How does a small helical protein grip a surface that is part oily and part charged? This site on a bacterial PPC domain-containing protein sets aromatic and aliphatic side chains among acidic and basic ones, so a binder must match both shape and charge. Every structure and outcome here is a computer prediction, and none is a laboratory measurement.

Target sequence: MNFMAILHNVTSAGRWMGKLGRGDDLLESISLICRDNNIRLGRVEAIGAVEKAVLGYYHQQNRAYEFFSLDTPHEITSLMGNISLRDGEPMVHAHVMLSDEKGMVHGGHLAPGTIVFACELIIEAFDGPELNRGMDKETGLPLWNM

Starting binder, a 75-residue minibinder: SSEEEAKALAGKLGMDDKEQLKAYRQARILARDMGMTLEQFEKKLEVVPGLSEADQEAFIAMYKVVIEDEERKQQ

Modelled complex:
């Protein structure tokens, strides 16, 4: 095998630009947008600020997430994610970089409990082969079945 | 249904229908997508200011229902 990656070709099926409400859960809000607009394959990016956050870190040897909280306001300097399926339902998988008042960055896997102060986002839907997540034996993560 | 059971448990916390649905959806994300264990969920509740023991028990019961449902879906 001369390439180690498995790739699907996709094309754009639509783009949305929007903002979220203060006090909303960041991850849940993006998930609802995807369900309400039937987005089953796509990408998301955002900037803004959160009032507080909950992030995950995957311990590769333990094959489990550890969760940690940021209990003060932070800037969303980066949110990047993809949209695919798990058990036939949209699943938003996103990571963030969050900057505190001194500009120190904390990053991780976005989890419920991250509360929006302001958030402006872009979502792009794709047409292409279905990507369903299943438990990957090598990593213990729910990865795309490809 | 497991969704109806989970929402009923959230309702014991004084949540209206909209809040119950939010609690259920967030619990599903934690369970399905991130694999948060019951122990981790319990730790999360311990740091919530003003949450009574009865409220903690109701949240824990709701999360148990959600975890069991997600395990059934995976066989």
């Amino acid at each position: 095998m001369n390439f180690m990656a498995i790739l699907h070709n996709v094309t754009s099926a639509g783009r949305w630009m929007g903002k979220l409400g203060r006090g909303d859960d960041l991850l849940e809000s993006i998930s609802l947008i995807c369900r309400d607009n039937n987005i089953r394959l796509g990408r998301v990016e955002a900037i803004g600020a959160v009032e507080k956050a909950v992030l995950g870190y995957y311990h590769q040897q333990n094959r489990a997430y550890e969760f940690f909280s940021l209990d003060t306001p932070h800037e969303i300097t980066s949110l990047m994610g993809n949209i695919s399926l798990r058990d036939g339902e949209p699943m938003v998988h996103a990571h963030v970089m969050l900057s505190d008042e001194k500009g120190m960055v904390h990053g991780g896997h976005l989890a419920p409990g991250t509360i929006v102060f302001a958030c402006e986002l872009i979502i792009e839907a794709f047409d292409g082969p279905e990507l369903n997540r299943g438990m990957d034996k090598e990593t213990g993560l729910p990865l795309w079945n490809m | 249904s497991s969704e109806e059971e989970a929402k009923a448990l959230a309702g014991k916390l004084g949540m209206d229908d909209k809040e119950q649905l939010k609690a259920y959806r967030q619990a599903r994300i934690l369970a399905r997508d991130m694999g948060m264990t019951l122990e981790q969920f319990e730790k999360k509740l311990e740091v919530v200011p003003g949450l009574s023991e009865a409220d903690q028990e109701a949240f824990i019961a709701m999360y148990k229902v959600v975890i069991e449902d997600e395990e059934r879906k995976q066989q």

Changes always refer to binder residues. Each design is compared with the baseline, the best design up to that point.

## Position 44

How does Lys44Tyr affect affinity? Predicted affinity rises sharply. The helix 3 lysine has no steady partner, whereas tyrosine lies against the target's Val54 and Phe67 and hydrogen-bonds to its Pro112 backbone. A ring with a polar tip seems well suited to an oily patch beside exposed backbone. This becomes the baseline.

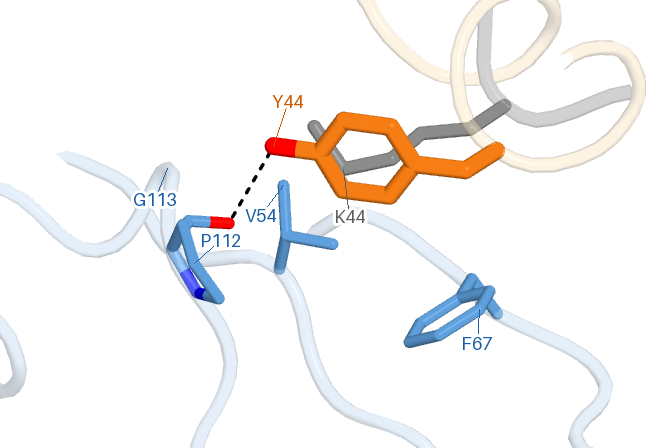
Lys44Tyr near target Val54, Phe67 and Pro112, with the old binder laid onto the new pose: old side chain gray, new one orange, target residues blue. The close-ups each come from a single predicted structure, whose polar contacts are dashed; the description keeps to bonds found in a majority of the models.

## Positions 28, 32 and 40

Are Arg28Tyr, Arg32Trp and Gln40Leu favourable together? They are predicted to be strongly unfavourable, and no reliable pose emerges. In the baseline, both helix 2 arginines form salt bridges with the target's Glu89, while Gln40 only grazes the surface. Removing both charges is a plausible cause. The baseline stays.

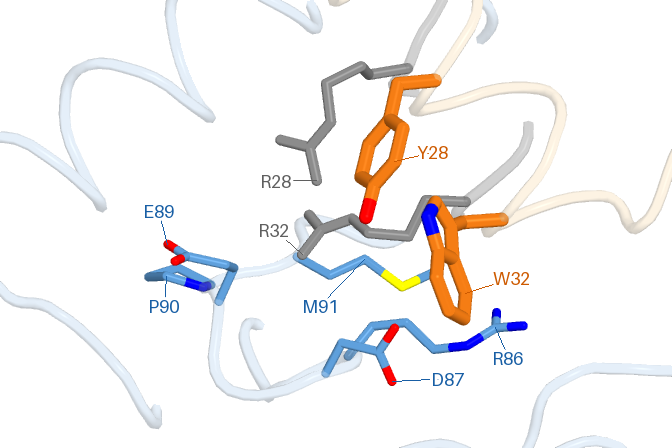
Arg32Trp and Arg28Tyr beside target Arg86, Glu89 and Pro90.

## Positions 40 and 44

Are Gln40Glu and Tyr44Leu good or bad news? They are very bad news for predicted binding, leaving the placement uncertain. Leucine cannot supply the tyrosine's hydrogen bond, though the added charge may also contribute. Neither is kept.

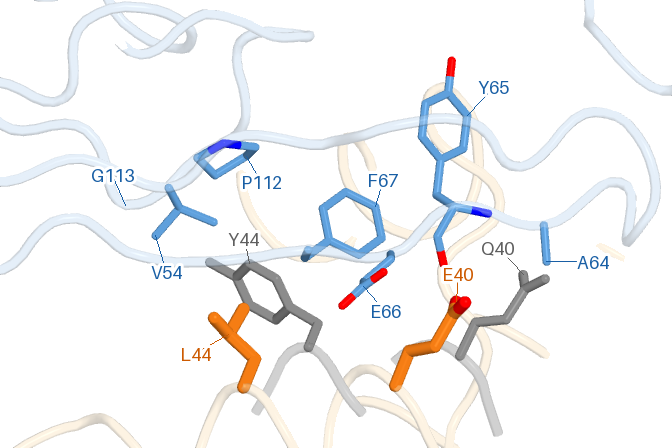
Tyr44Leu and Gln40Glu with target Val54, Tyr65, Phe67 and Pro112.

## Positions 28, 30 and 33

What do Arg28Phe, Leu30Phe and Asp33Glu do to affinity? Computed affinity falls. Phe30 touches more of the target, including Leu27 and Phe67, and Glu33 reaches its Arg86. However, position 28 loses its salt bridge, and the binder's Lys22 and Arg25 lose contact with the target's Glu28 helix. Those losses may outweigh the gains, and the baseline holds.

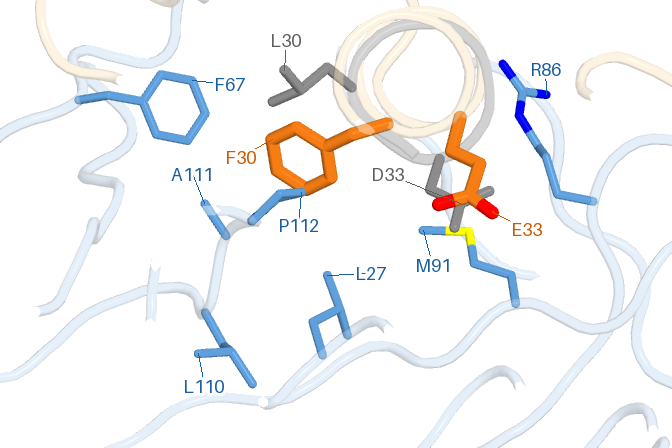
Leu30Phe and Asp33Glu among target Leu27, Phe67, Arg86 and Met91.

## Positions 30, 34 and 47

Do Leu30Tyr, Met34Gln and Val47Ile favour binding? The prediction is heavily against them, with no dependable pose. The original residues meet a largely nonpolar surface: Leu30 at target Pro112, Met34 and Val47 at target Phe67. Added bulk or polarity may fit poorly here. All three are dropped.

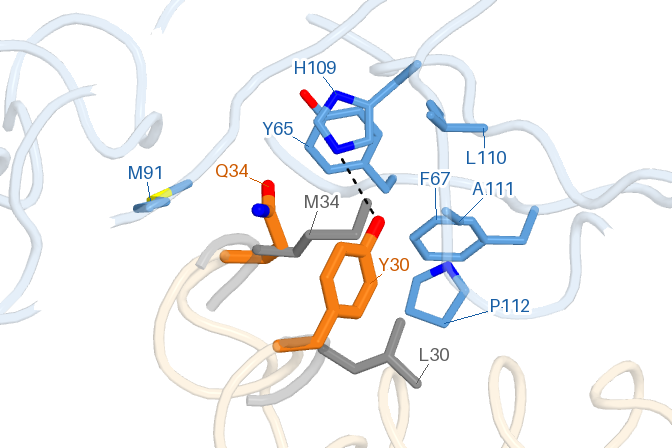
Met34Gln and Leu30Tyr near target Tyr65, Phe67, His109 and Pro112.

## Positions 49 and 70

What news do Pro49Asp and Glu70Asp bring? The news for modelled binding is bad. Loop position 49 trades a glancing contact with target Asp71 for one with Lys52, and position 70 remains an acid near target Asp87. The binder's Gln26 also loses contact with target Asp25 and Glu28. The baseline is unchanged.

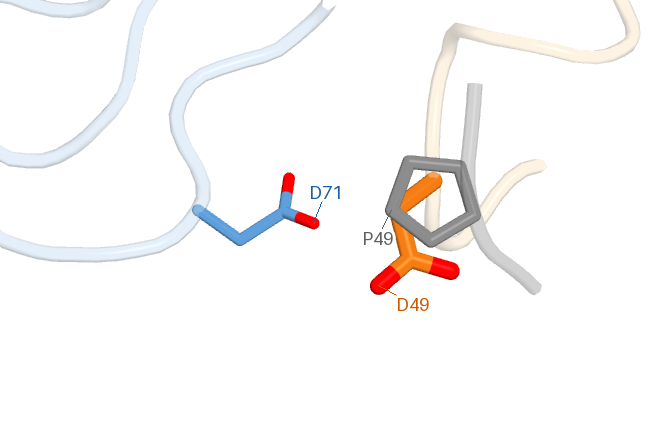
Pro49Asp with target Asp71.

## Positions 34 and 74

How does affinity respond to Met34Phe and Gln74Arg? It is predicted to increase. Phe34 keeps methionine's contacts with target Tyr65, Phe67 and His109 and adds Ala111. On helix 4, Arg74 replaces a hydrogen bond to target Asp87 with a salt bridge, despite nearby target Arg86. Either could help, and both enter the baseline.

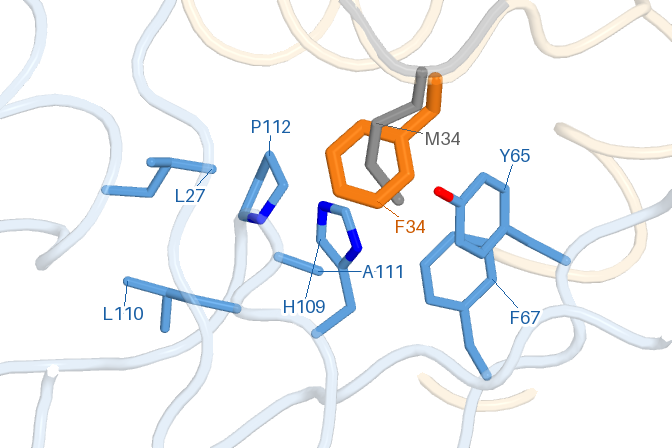
Met34Phe amid target Tyr65, Phe67, His109 and Ala111.

## Positions 22, 26 and 36

Are Lys22Arg, Gln26Asn and Met36Leu favourable or unfavourable? They are computed to be favourable. Arg22 shifts the salt bridge from target Asp24 to Glu28 and hydrogen-bonds to the Gly23 backbone. Asn26 bonds to target Asp25 instead of Glu28, while Leu36 keeps methionine's contact with target Phe67. The rearranged polar network may explain the gain. All three carry forward.

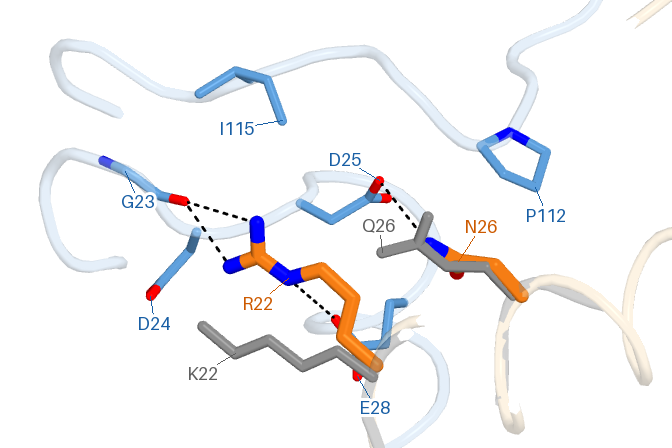
Lys22Arg and Gln26Asn facing target Gly23, Asp24, Asp25 and Glu28.

## Positions 7, 13 and 59

Are Lys7Arg, Leu13Tyr and Phe59Leu good or bad news? They are good news for predicted binding. None of these helix 1 and helix 4 positions touches the target steadily, before or after, so the contacts offer no clear explanation. This is the new baseline.

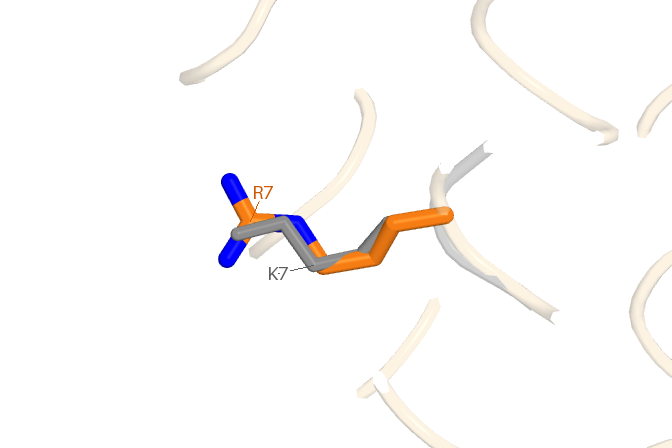
Lys7Arg, with no target residue close enough to draw.

## Positions 47 and 49

What effect do Val47Leu and Pro49Thr have? Expected affinity decreases. Leu47 still meets target Phe67 and Phe68 but lacks valine's backbone hydrogen bond to Ser69. Thr49 bonds to target Lys52 but gives up proline's contacts with Ser69 and Asp71. The original pair probably fits this strand better, and it stays.

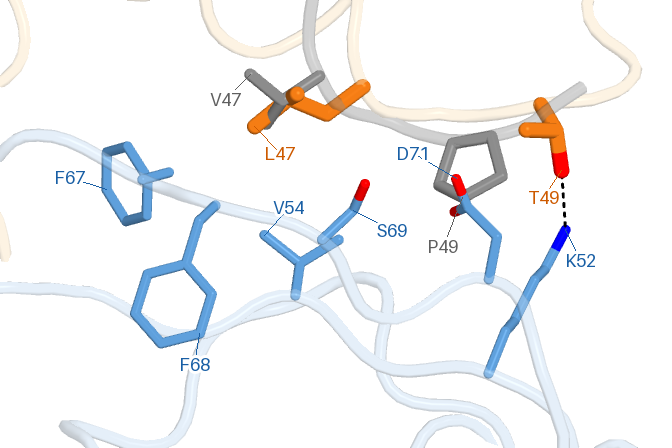
Val47Leu and Pro49Thr along target Lys52, Phe67, Ser69 and Asp71.

## Positions 28, 49 and 74

Do Arg28Tyr, Pro49Arg and Arg74Phe help or hinder? They hinder predicted binding. Arg49 gains a salt bridge to target Asp71, but positions 28 and 74 surrender theirs to Glu89 and Asp87, and the binder's Arg32 loses its own. The new bridge apparently cannot compensate, so the baseline remains.

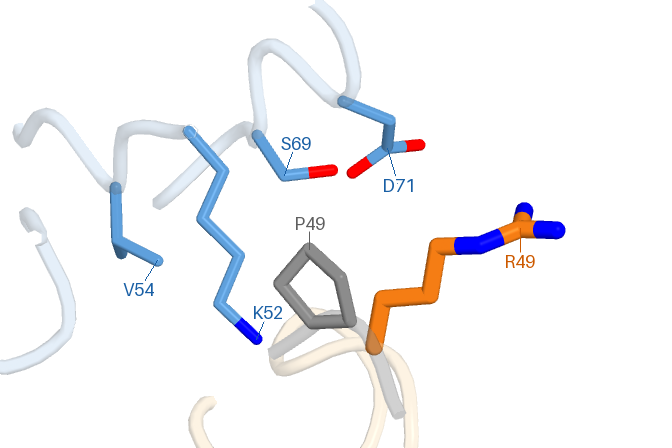
Pro49Arg beside target Lys52, Ser69 and Asp71.

## Position 32

Is Arg32Tyr good or bad news? It is bad news for computed binding. Arginine pairs with target Glu89 and hydrogen-bonds to the Pro90 backbone, whereas tyrosine makes only a backbone hydrogen bond to target Arg86. The binder's Arg74 also loses its salt bridge. This lone change suggests that the acidic edge prefers a positive partner. Arginine stays.

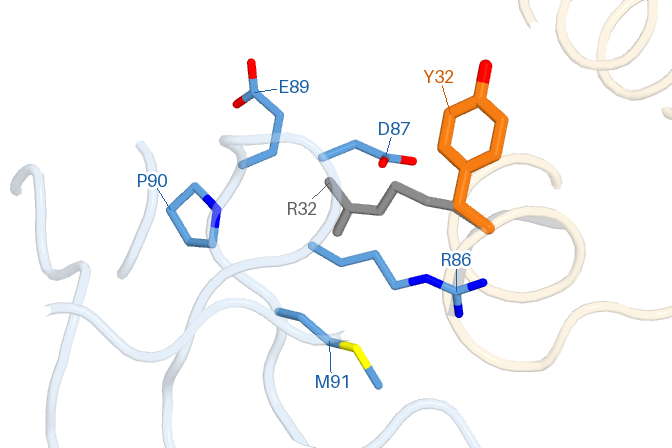
Arg32Tyr near target Arg86, Asp87, Glu89 and Pro90.

## Positions 26, 33 and 34

How do Asn26Lys, Asp33Leu and Phe34Leu alter affinity? Predicted affinity drops steeply. Lys26 forms a salt bridge with target Asp25, and Leu33 extends from target Met91 to His93 and His109. But Leu34 misses target Ala111, and the binder's Arg22 and Arg32 lose their salt bridges. Helix 2 may sit less well overall. None is retained.

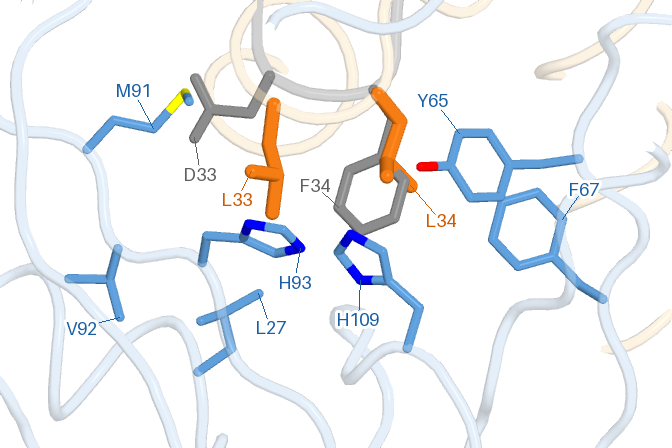
Phe34Leu and Asp33Leu among target Phe67, Met91, His93 and His109.

## Positions 25, 33 and 44

Are Arg25Val, Asp33Leu and Tyr44Ser favourable? They are modelled as highly unfavourable, with no trustworthy pose. Valine cannot replace Arg25's salt bridge to target Glu28, serine lacks Tyr44's ring, and leucine removes a charge beside target Met91. The blame cannot be apportioned, and the baseline stands.

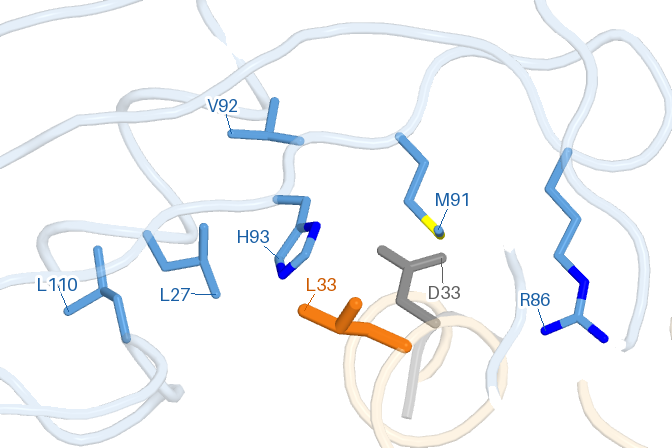
Asp33Leu with target Arg86, Met91 and His93.

## Position 44 again

What news does Tyr44Leu bring on its own? It brings bad news for predicted binding. Leucine retains target Phe67 but loses Val54 and Pro112, including the hydrogen bond. An oily side chain alone seems insufficient. The milder decline than with Gln40Glu hints that glutamate also hurt, although the baselines differ. Tyrosine stays.

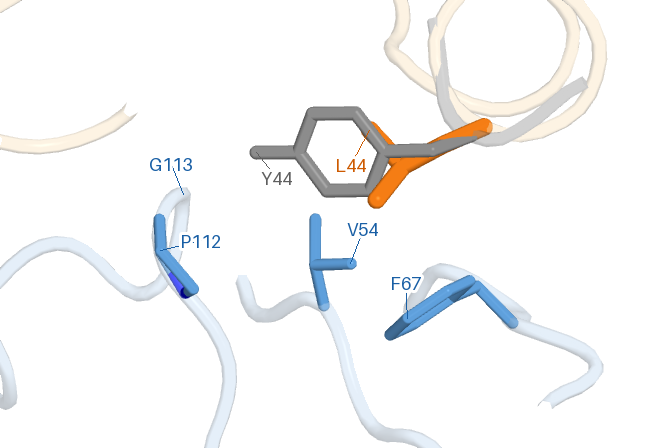
Tyr44Leu beside target Val54, Phe67 and Pro112.

## Position 30

What does Leu30Tyr alone do to affinity? Computed affinity declines. Leucine touches only target Pro112, while tyrosine adds Phe67, Ala111 and a hydrogen bond to the Pro112 backbone. The binder's Tyr44, however, loses both its bond and its contact with that proline. The rings appear to compete, and leucine is kept.

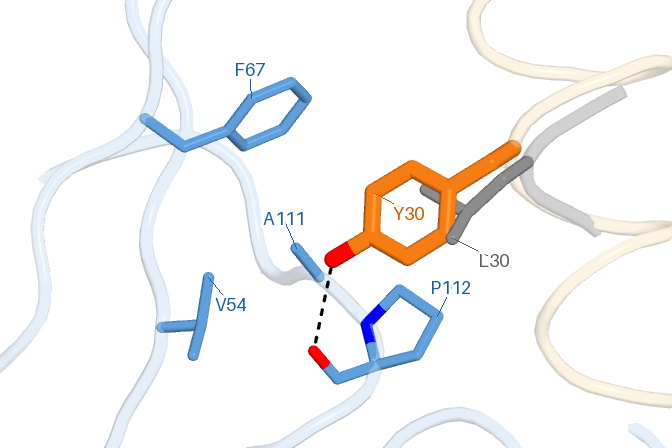
Leu30Tyr near target Phe67, Ala111 and Pro112.

## Positions 26, 44 and 49

Do Asn26Gln, Tyr44Trp and Pro49Ile favour binding? They are predicted to be unfavourable. Gln26 preserves asparagine's contacts. Trp44 keeps the hydrogen bond to target Pro112 but loses Val54, and Ile49 loses target Ser69. The binder's Arg32 salt bridge and Val47 backbone bond also disappear. No single cause stands out, and the baseline holds.

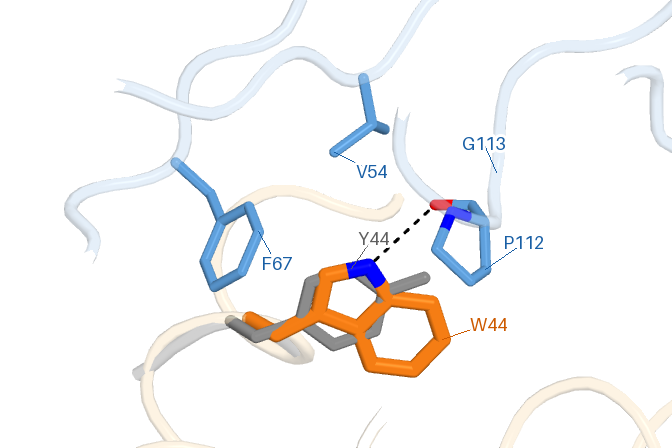
Tyr44Trp with target Val54, Phe67 and Pro112.

## What this target wants

The best design is the ninth, predicted to bind far better than the start and with a confidently modelled interface. It carries Lys7Arg, Leu13Tyr, Lys22Arg, Gln26Asn, Met34Phe, Met36Leu, Lys44Tyr, Phe59Leu and Gln74Arg.

Final sequence: SSEEEARALAGKYGMDDKEQLRAYRNARILARDFGLTLEQFEKYLEVVPGLSEADQEALIAMYKVVIEDEERKRQ

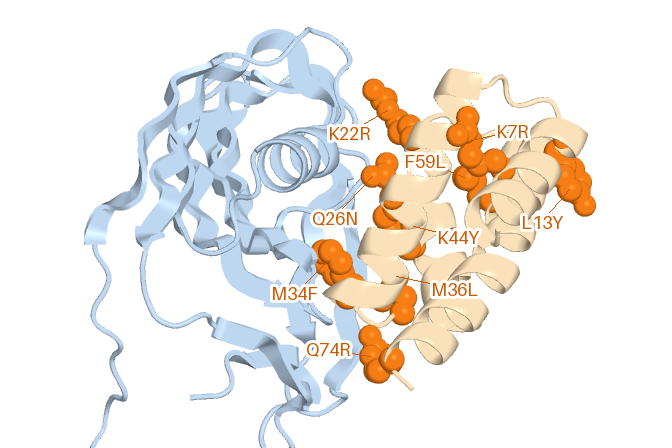
The final complex, target pale blue and binder pale orange, with side chains that differ from the start as orange spheres.

At the centre, the predictions favour binder Tyr44, whose ring covers target Val54 and Phe67 while it hydrogen-bonds to the Pro112 backbone. Around it they favour nonpolar residues: Leu30 against target Pro112, Phe34, Leu36 and Val47 against target Phe67, and Pro49 beside target Ser69.

At the acidic edges, they favour binder arginines: 22 and 25 for target Glu28, 28 and 32 for Glu89, and 74 for Asp87. Binder Asn26 supplies a neutral hydrogen bond to target Asp25. Single changes support Tyr44, Leu30 and Arg32, while the other preferences rest on grouped changes.

The predictions argue against losing the ring at position 44, crowding it with another at 30, or trading arginines for aromatics. Above all, they disfavour new contacts that come at the expense of existing salt bridges and backbone hydrogen bonds.